A binder for this site has to cover aromatic and charged side chains on a set of strands while also meeting the small polar residues of the neighboring loops. The target is a macroglobulin domain-containing protein from Ktedonobacterales, possibly just one domain of it, and the binder is a 93-residue minibinder.

Target sequence: MPEVPKYRCGAWTSTSAPGAYGSITIYAKLTKDVTGVSGAMAQAVIHFKDSDVTLDARPVSDAGGYVNFALPLQGRQPRLSAATIDINFSVQGQTVHCSQAFFTPQ

Starting binder: MNREEIRRMAERFRELLAILAELADKSDKPHLKPFVNNVQEIIEQLEAALDEEEEEDEEDEDEGQEAYIAELYQQLEFLEEILLEFLEELRRN

Here is the predicted structure of the unmutated complex.
Amino acid sequence: MPEVPKYRCGAWTSTSAPGAYGSITIYAKLTKDVTGVSGAMAQAVIHFKDSDVTLDARPVSDAGGYVNFALPLQGRQPRLSAATIDINFSVQGQTVHCSQAFFTPQ
Amino acid sequence: MNREEIRRMAERFRELLAILAELADKSDKPHLKPFVNNVQEIIEQLEAALDEEEEEDEEDEDEGQEAYIAELYQQLEFLEEILLEFLEELRRN
């Protein structure tokens, strides 16, 4: 009996090519069978070239399953070098990992 | 990494993205337009990279260009899952 709905989530950014000293907004969406899941707390980890940064914010998904984070870059990622973003949601005692987001400072 | 396959993926993405962009214009959801912009930027970068390498005939392969194309393709693969989820959500509603 296939009764277990599958959580999915994805992440993206306001731009894949930000200025090196600019800011981006990081978006993520958590779904269960294509329906947004509200009330889930999210965490974001940014993998810069020389360091990983866990953002302090813990946004909770809205009615559509969305969260966002603000990320000022402050030159922490070399130009033309891609950084990755890992987001996870906590929901009903489990952790759901999102597809990675990317950005490459210009 | 087959360039023909990459071009076909980019074309498919443009078709799907055009549909989503039209729906995003009719929606007040603030996250859809940034998503459309992000995918469009990546597609444009990928197509430009493919056109540049095709003109050079690959006689003197640029190792940085090949890795760049692969990275862009991987980014599109990740975004495809999100795009299809958006389209399915809108189809259901």

All structures and binding effects here are computed, and only experiments could confirm them. The binder starts with helices 2 and 3 against the target. Each design adds a mutation to the working design, the best so far.

Problem: Is the Glu85→His variant predicted to be the better binder?

Solution: No, it is predicted to be comparable. In helix 3, Glu85 only grazes the target's Arg8 and Thr31. Histidine rests against Arg8, and the binder's Glu81 forms a salt bridge to that arginine, but the working design stays unchanged.

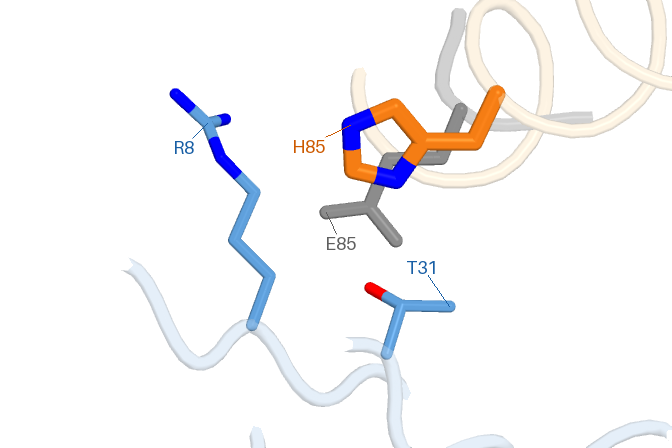
Glu85→His near the target's Arg8 and Thr31, with the old side chain gray, the new one orange and target residues blue. Throughout, dashed lines are the polar contacts of just the one model drawn; a bond that most other predictions lack is treated as absent in the text.

Problem: Does Asn38→Arg reduce predicted binding?

Solution: Yes, it reduces it. Asn38, in helix 2, hydrogen-bonds to the backbone and side chain of the target's Thr13. With arginine, no reliable placement emerges. Its long, charged side chain probably fits poorly where a compact amide sits.

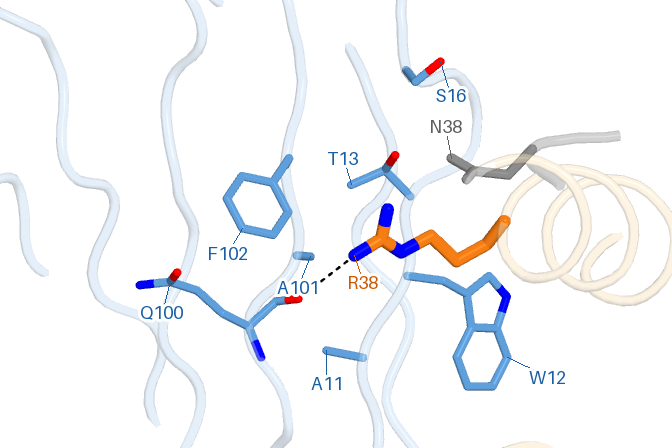
Asn38→Arg with the target's Trp12, Thr13, Ser16 and Phe102.

Problem: Does Asn38→His make this a better binder in the model?

Solution: No, it is about the same and is not kept. Histidine preserves the hydrogen bonds to the target's Thr13 and leans on Thr13 and Ser16. Its compact polar ring apparently stands in for the amide.

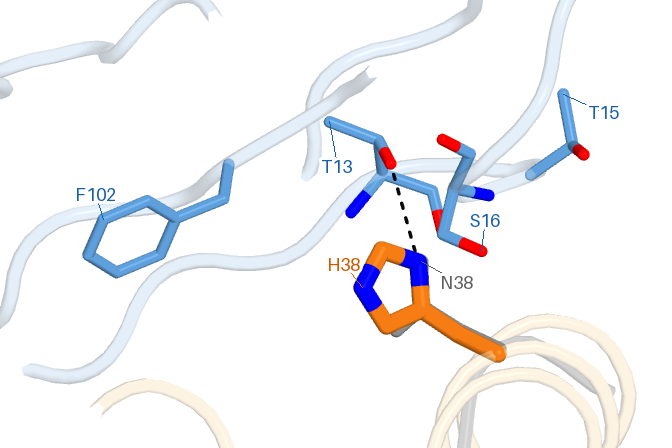
Asn38→His with the target's Thr13, Thr15 and Ser16.

Problem: Were the binder to carry Glu41→Tyr, how would it fare against the working design?

Solution: It is predicted to do worse. From helix 2, Glu41 hydrogen-bonds to the target's loop residues Thr15 and Ser16, including the Ser16 backbone. Tyrosine leaves the binder's position uncertain, perhaps because a bulky ring cannot reproduce that polar fit.

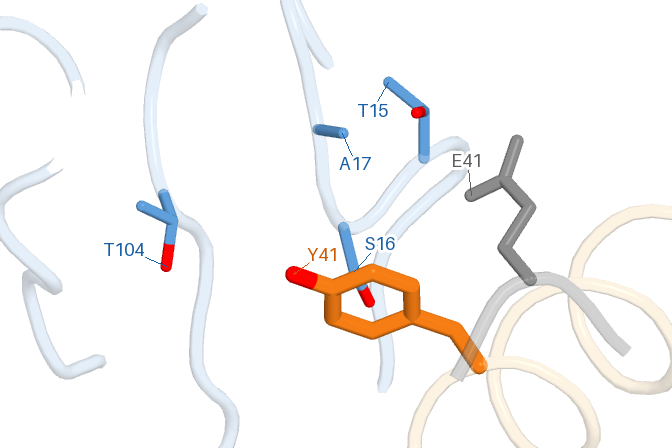
Glu41→Tyr with the target's Thr15, Ser16 and Ala17.

Problem: Is Pro30→Asn expected to strengthen binding?

Solution: No, it is probably neutral and is set aside. Neither residue at this binder loop position touches the target consistently. The binder's His31 loses its hydrogen bond to the target's Tyr66, and Ile82 its contact with the target's Trp12, at little apparent cost.

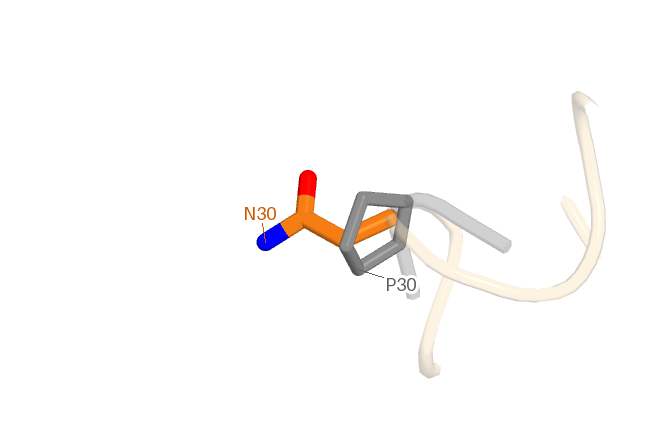
Pro30→Asn, with no target residue close enough to draw.

Problem: Would you expect Gln45→Met to loosen the binder's hold?

Solution: No, the predicted hold tightens, and this becomes the working design. In helix 2, glutamine brushes the target's Ser16 and Ala17, and methionine brushes only Ala17. The benefit may be indirect: the binder's Asn38 and Glu89 gain hydrogen bonds to the target's Ser16 and Tyr66 respectively, and Glu81 pairs with the target's Arg8.

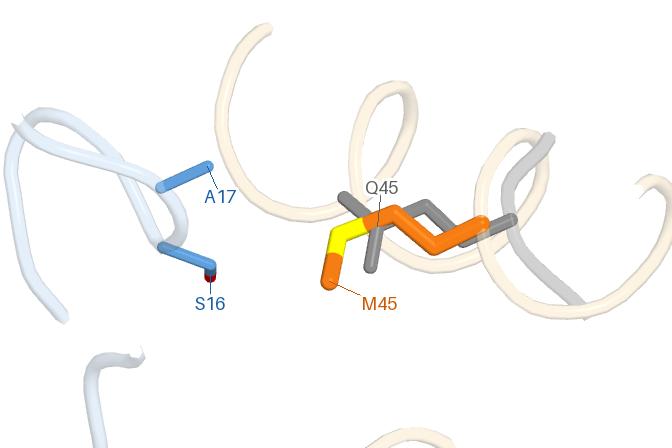
Gln45→Met with the target's Ser16 and Ala17.

Problem: Is the Glu41→Leu variant predicted to be the better binder?

Solution: No, it is predicted to be far worse. Leucine cannot replace glutamate's hydrogen bonds to the target's Thr15 and the Ser16 backbone, and no dependable arrangement is found. Together with the tyrosine result, this suggests that the loop needs a well-fitted polar partner.

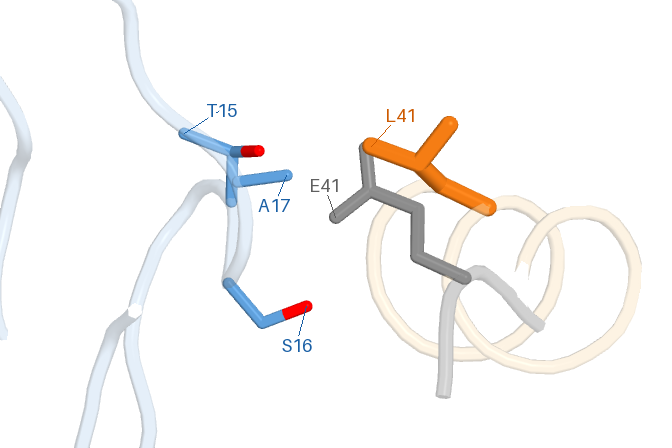
Glu41→Leu with the target's Thr15, Ser16 and Ala17.

Problem: Does Ile42→Met reduce predicted binding?

Solution: No, predicted binding holds, though the mutation is not retained. Both hydrophobic side chains reach from helix 2 to the target's Ser16 and Phe102. Elsewhere, the binder's Gln75 gains a hydrogen bond to the target's Gln100 backbone while Glu89 loses its bond to the target's Tyr66, changes that may offset each other.

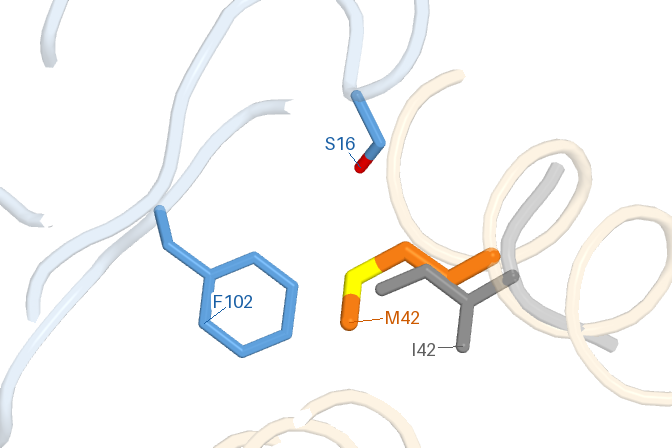
Ile42→Met with the target's Ser16 and Phe102.

Problem: Does the binder mutation Lys29→Asn make a better binder in the model?

Solution: Yes, it does, and it joins Met45 in the working design. The loop lysine has no lasting target contact, whereas asparagine hydrogen-bonds to the target's Tyr66. The binder's Glu89 gives up its own bond to that tyrosine, so the short amide may simply be the better-placed partner.

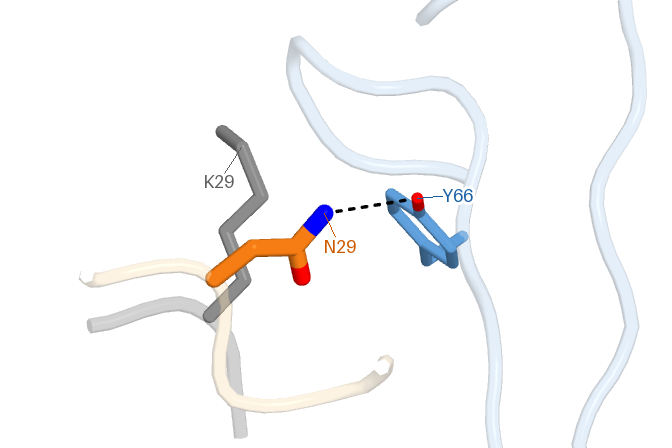
The binder's Lys29→Asn with the target's Tyr66.

Problem: With Glu88→Arg, how would the binder fare against the working design?

Solution: The prediction is worse. Glu88, in helix 3, lies against the target's Val34. Arginine instead brings a positive charge close to the target's Arg8, and repulsion is the likely cost.

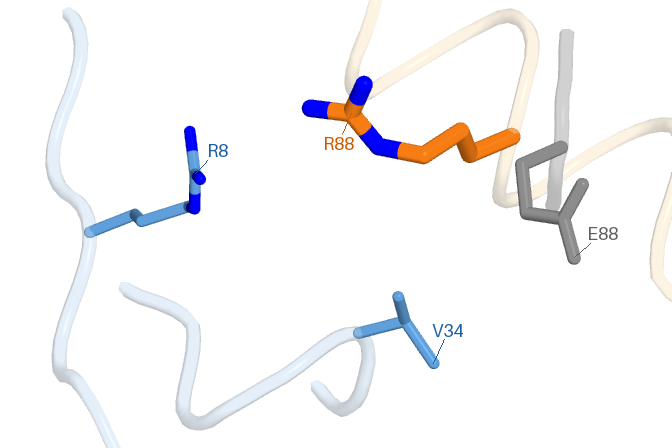
Glu88→Arg with the target's Arg8 and Val34.

Problem: Is Phe35→Val expected to strengthen binding?

Solution: No, it is predicted to weaken it greatly. Phe35, in helix 2, sits against the target's Trp12. Valine still reaches the tryptophan but presumably covers much less of its broad ring. The binder's Glu85 also loses a hydrogen bond to the target's Thr31.

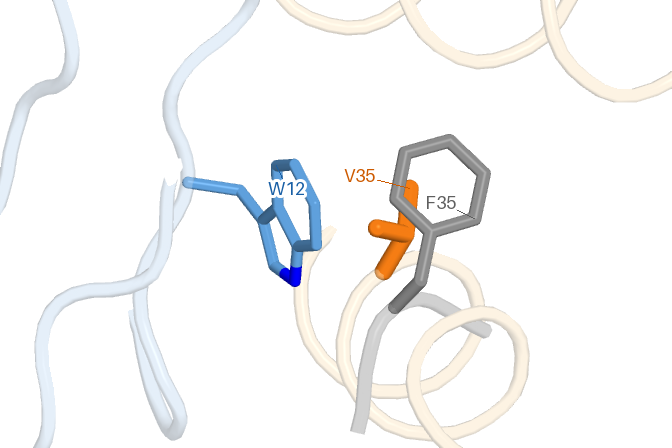
Phe35→Val with the target's Trp12.

Problem: Would you expect Phe35→His to loosen the binder's hold?

Solution: Yes, the predicted hold loosens sharply. Phenylalanine's contact with the target's Trp12 gives way to a complex that cannot be modelled with confidence. Histidine is aromatic but smaller and more polar, so this position seems to need both size and hydrophobicity.

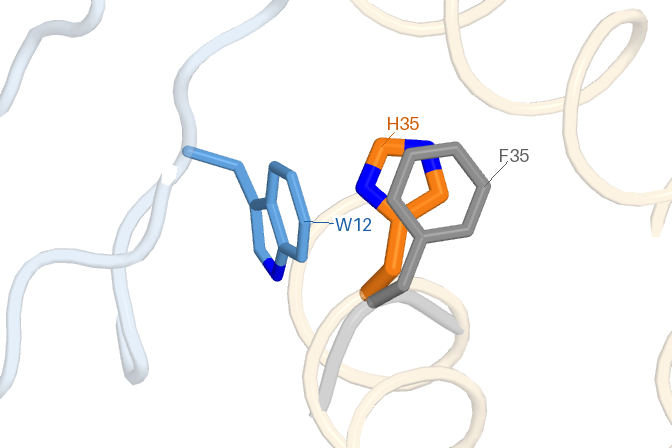
Phe35→His with the target's Trp12.

Problem: Is the Glu81→Lys variant predicted to be the better binder?

Solution: No, it is predicted to be worse. Glu81, in helix 3, forms a salt bridge with the target's Arg8, while lysine finds no stable contact. Reversing the charge removes an attraction, which probably explains the decline.

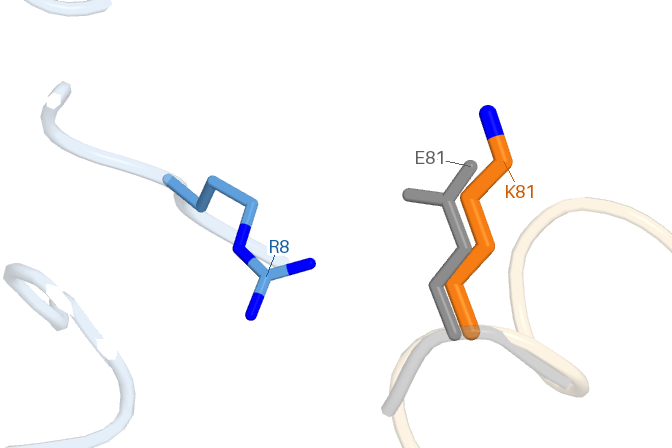
Glu81→Lys with the target's Arg8.

Problem: Does Pro34→Leu reduce predicted binding?

Solution: Yes, by a large margin. Both residues meet the target's Tyr27 from helix 2, and the binder's Gln74 and Phe78 even gain contact with the target's Phe102. The contacts do not explain the loss, though proline's rigid ring may help shape the early part of this helix.

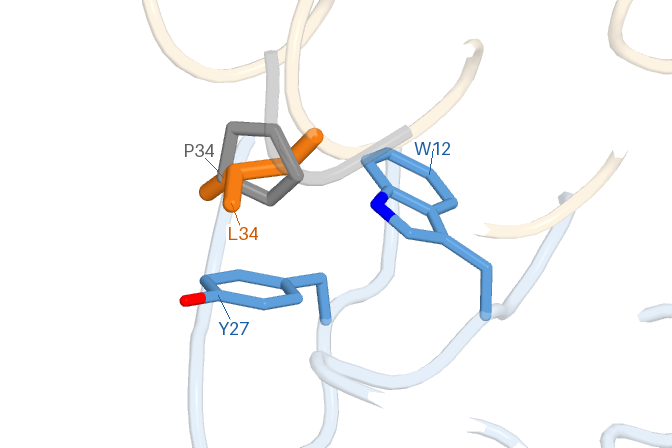
Pro34→Leu with the target's Trp12 and Tyr27.

Problem: Does Leu79→Lys make this a better binder in the model?

Solution: Yes, a far better one, and it becomes the working design. In helix 3, leucine scarcely reaches the target's Ala11 and Trp12. Lysine lies along Trp12 and hydrogen-bonds to the backbones of Ala11 and Gln100, probably because its long carbon chain can cover the ring while its amino group reaches carbonyl oxygens. The binder's Met45, Gln75 and Glu85 also gain contacts with the target's Phe102, Gln100 and Val34 respectively.

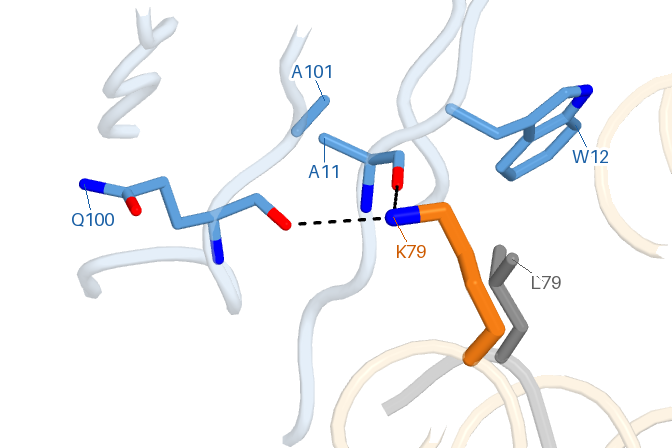
Leu79→Lys with the target's Ala11, Trp12 and Gln100.

Problem: Were the binder to carry Glu41→Gln, how would it fare against the working design?

Solution: It is predicted to be on par, so glutamate stays. Glutamine keeps the hydrogen bonds to the target's Thr15 and the Ser16 backbone, and the binder's Arg92 gains a salt bridge to the target's Asp33. Shape and hydrogen bonding appear to matter more than charge at position 41.

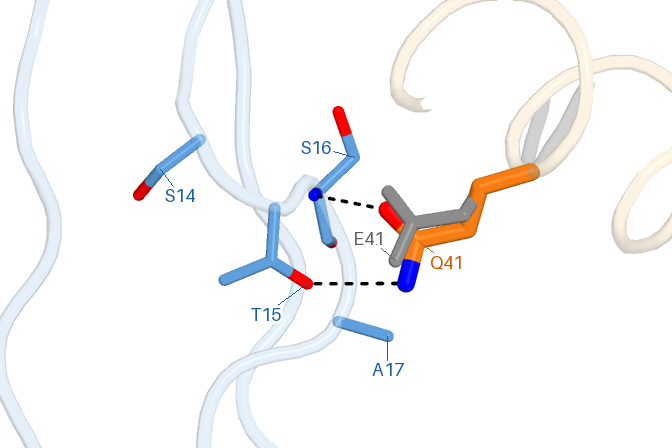
Glu41→Gln with the target's Thr15 and Ser16.

The best design overall carries Lys29→Asn, Gln45→Met and Leu79→Lys. It is predicted to bind far better than the starting binder, with a confidently modelled interface.

Final binder: MNREEIRRMAERFRELLAILAELADKSDNPHLKPFVNNVQEIIEMLEAALDEEEEEDEEDEDEGQEAYIAELYQQLEFKEEILLEFLEELRRN

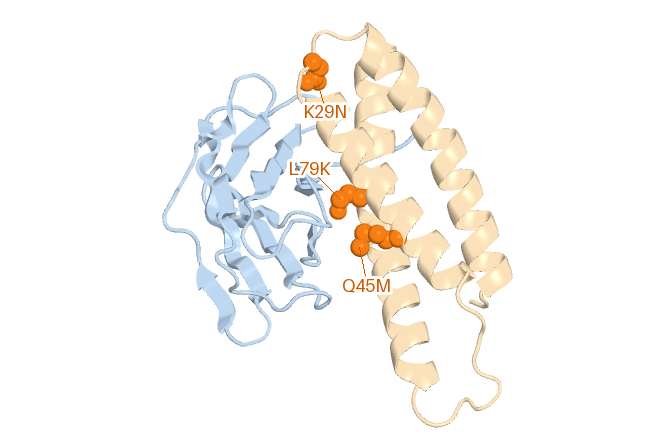
The final complex, with the target pale blue, the binder pale orange and side chains that differ from the start as orange spheres.

The predictions favor a binder that surrounds the target's Trp12 with Phe35 and Lys79, the lysine also bonding to nearby target backbone. The binder's Ile82 and Phe86 touch that ring too, but are untested. Pro34 is favored against the target's Tyr27, Asn29 beside its Tyr66, and hydrophobic side chains at binder positions 42 and 45 against its Phe102.

Along the target's Thr13 to Ser16, the predictions favor well-fitted hydrogen-bonding groups: asparagine or histidine at binder position 38, and glutamate or glutamine at 41. They disfavor arginine at 38, leucine or tyrosine at 41, a smaller or more polar residue at 35, and leucine at 34. Near the target's Arg8, they favor keeping glutamate at binder positions 81 and 88 and avoiding positive charge there.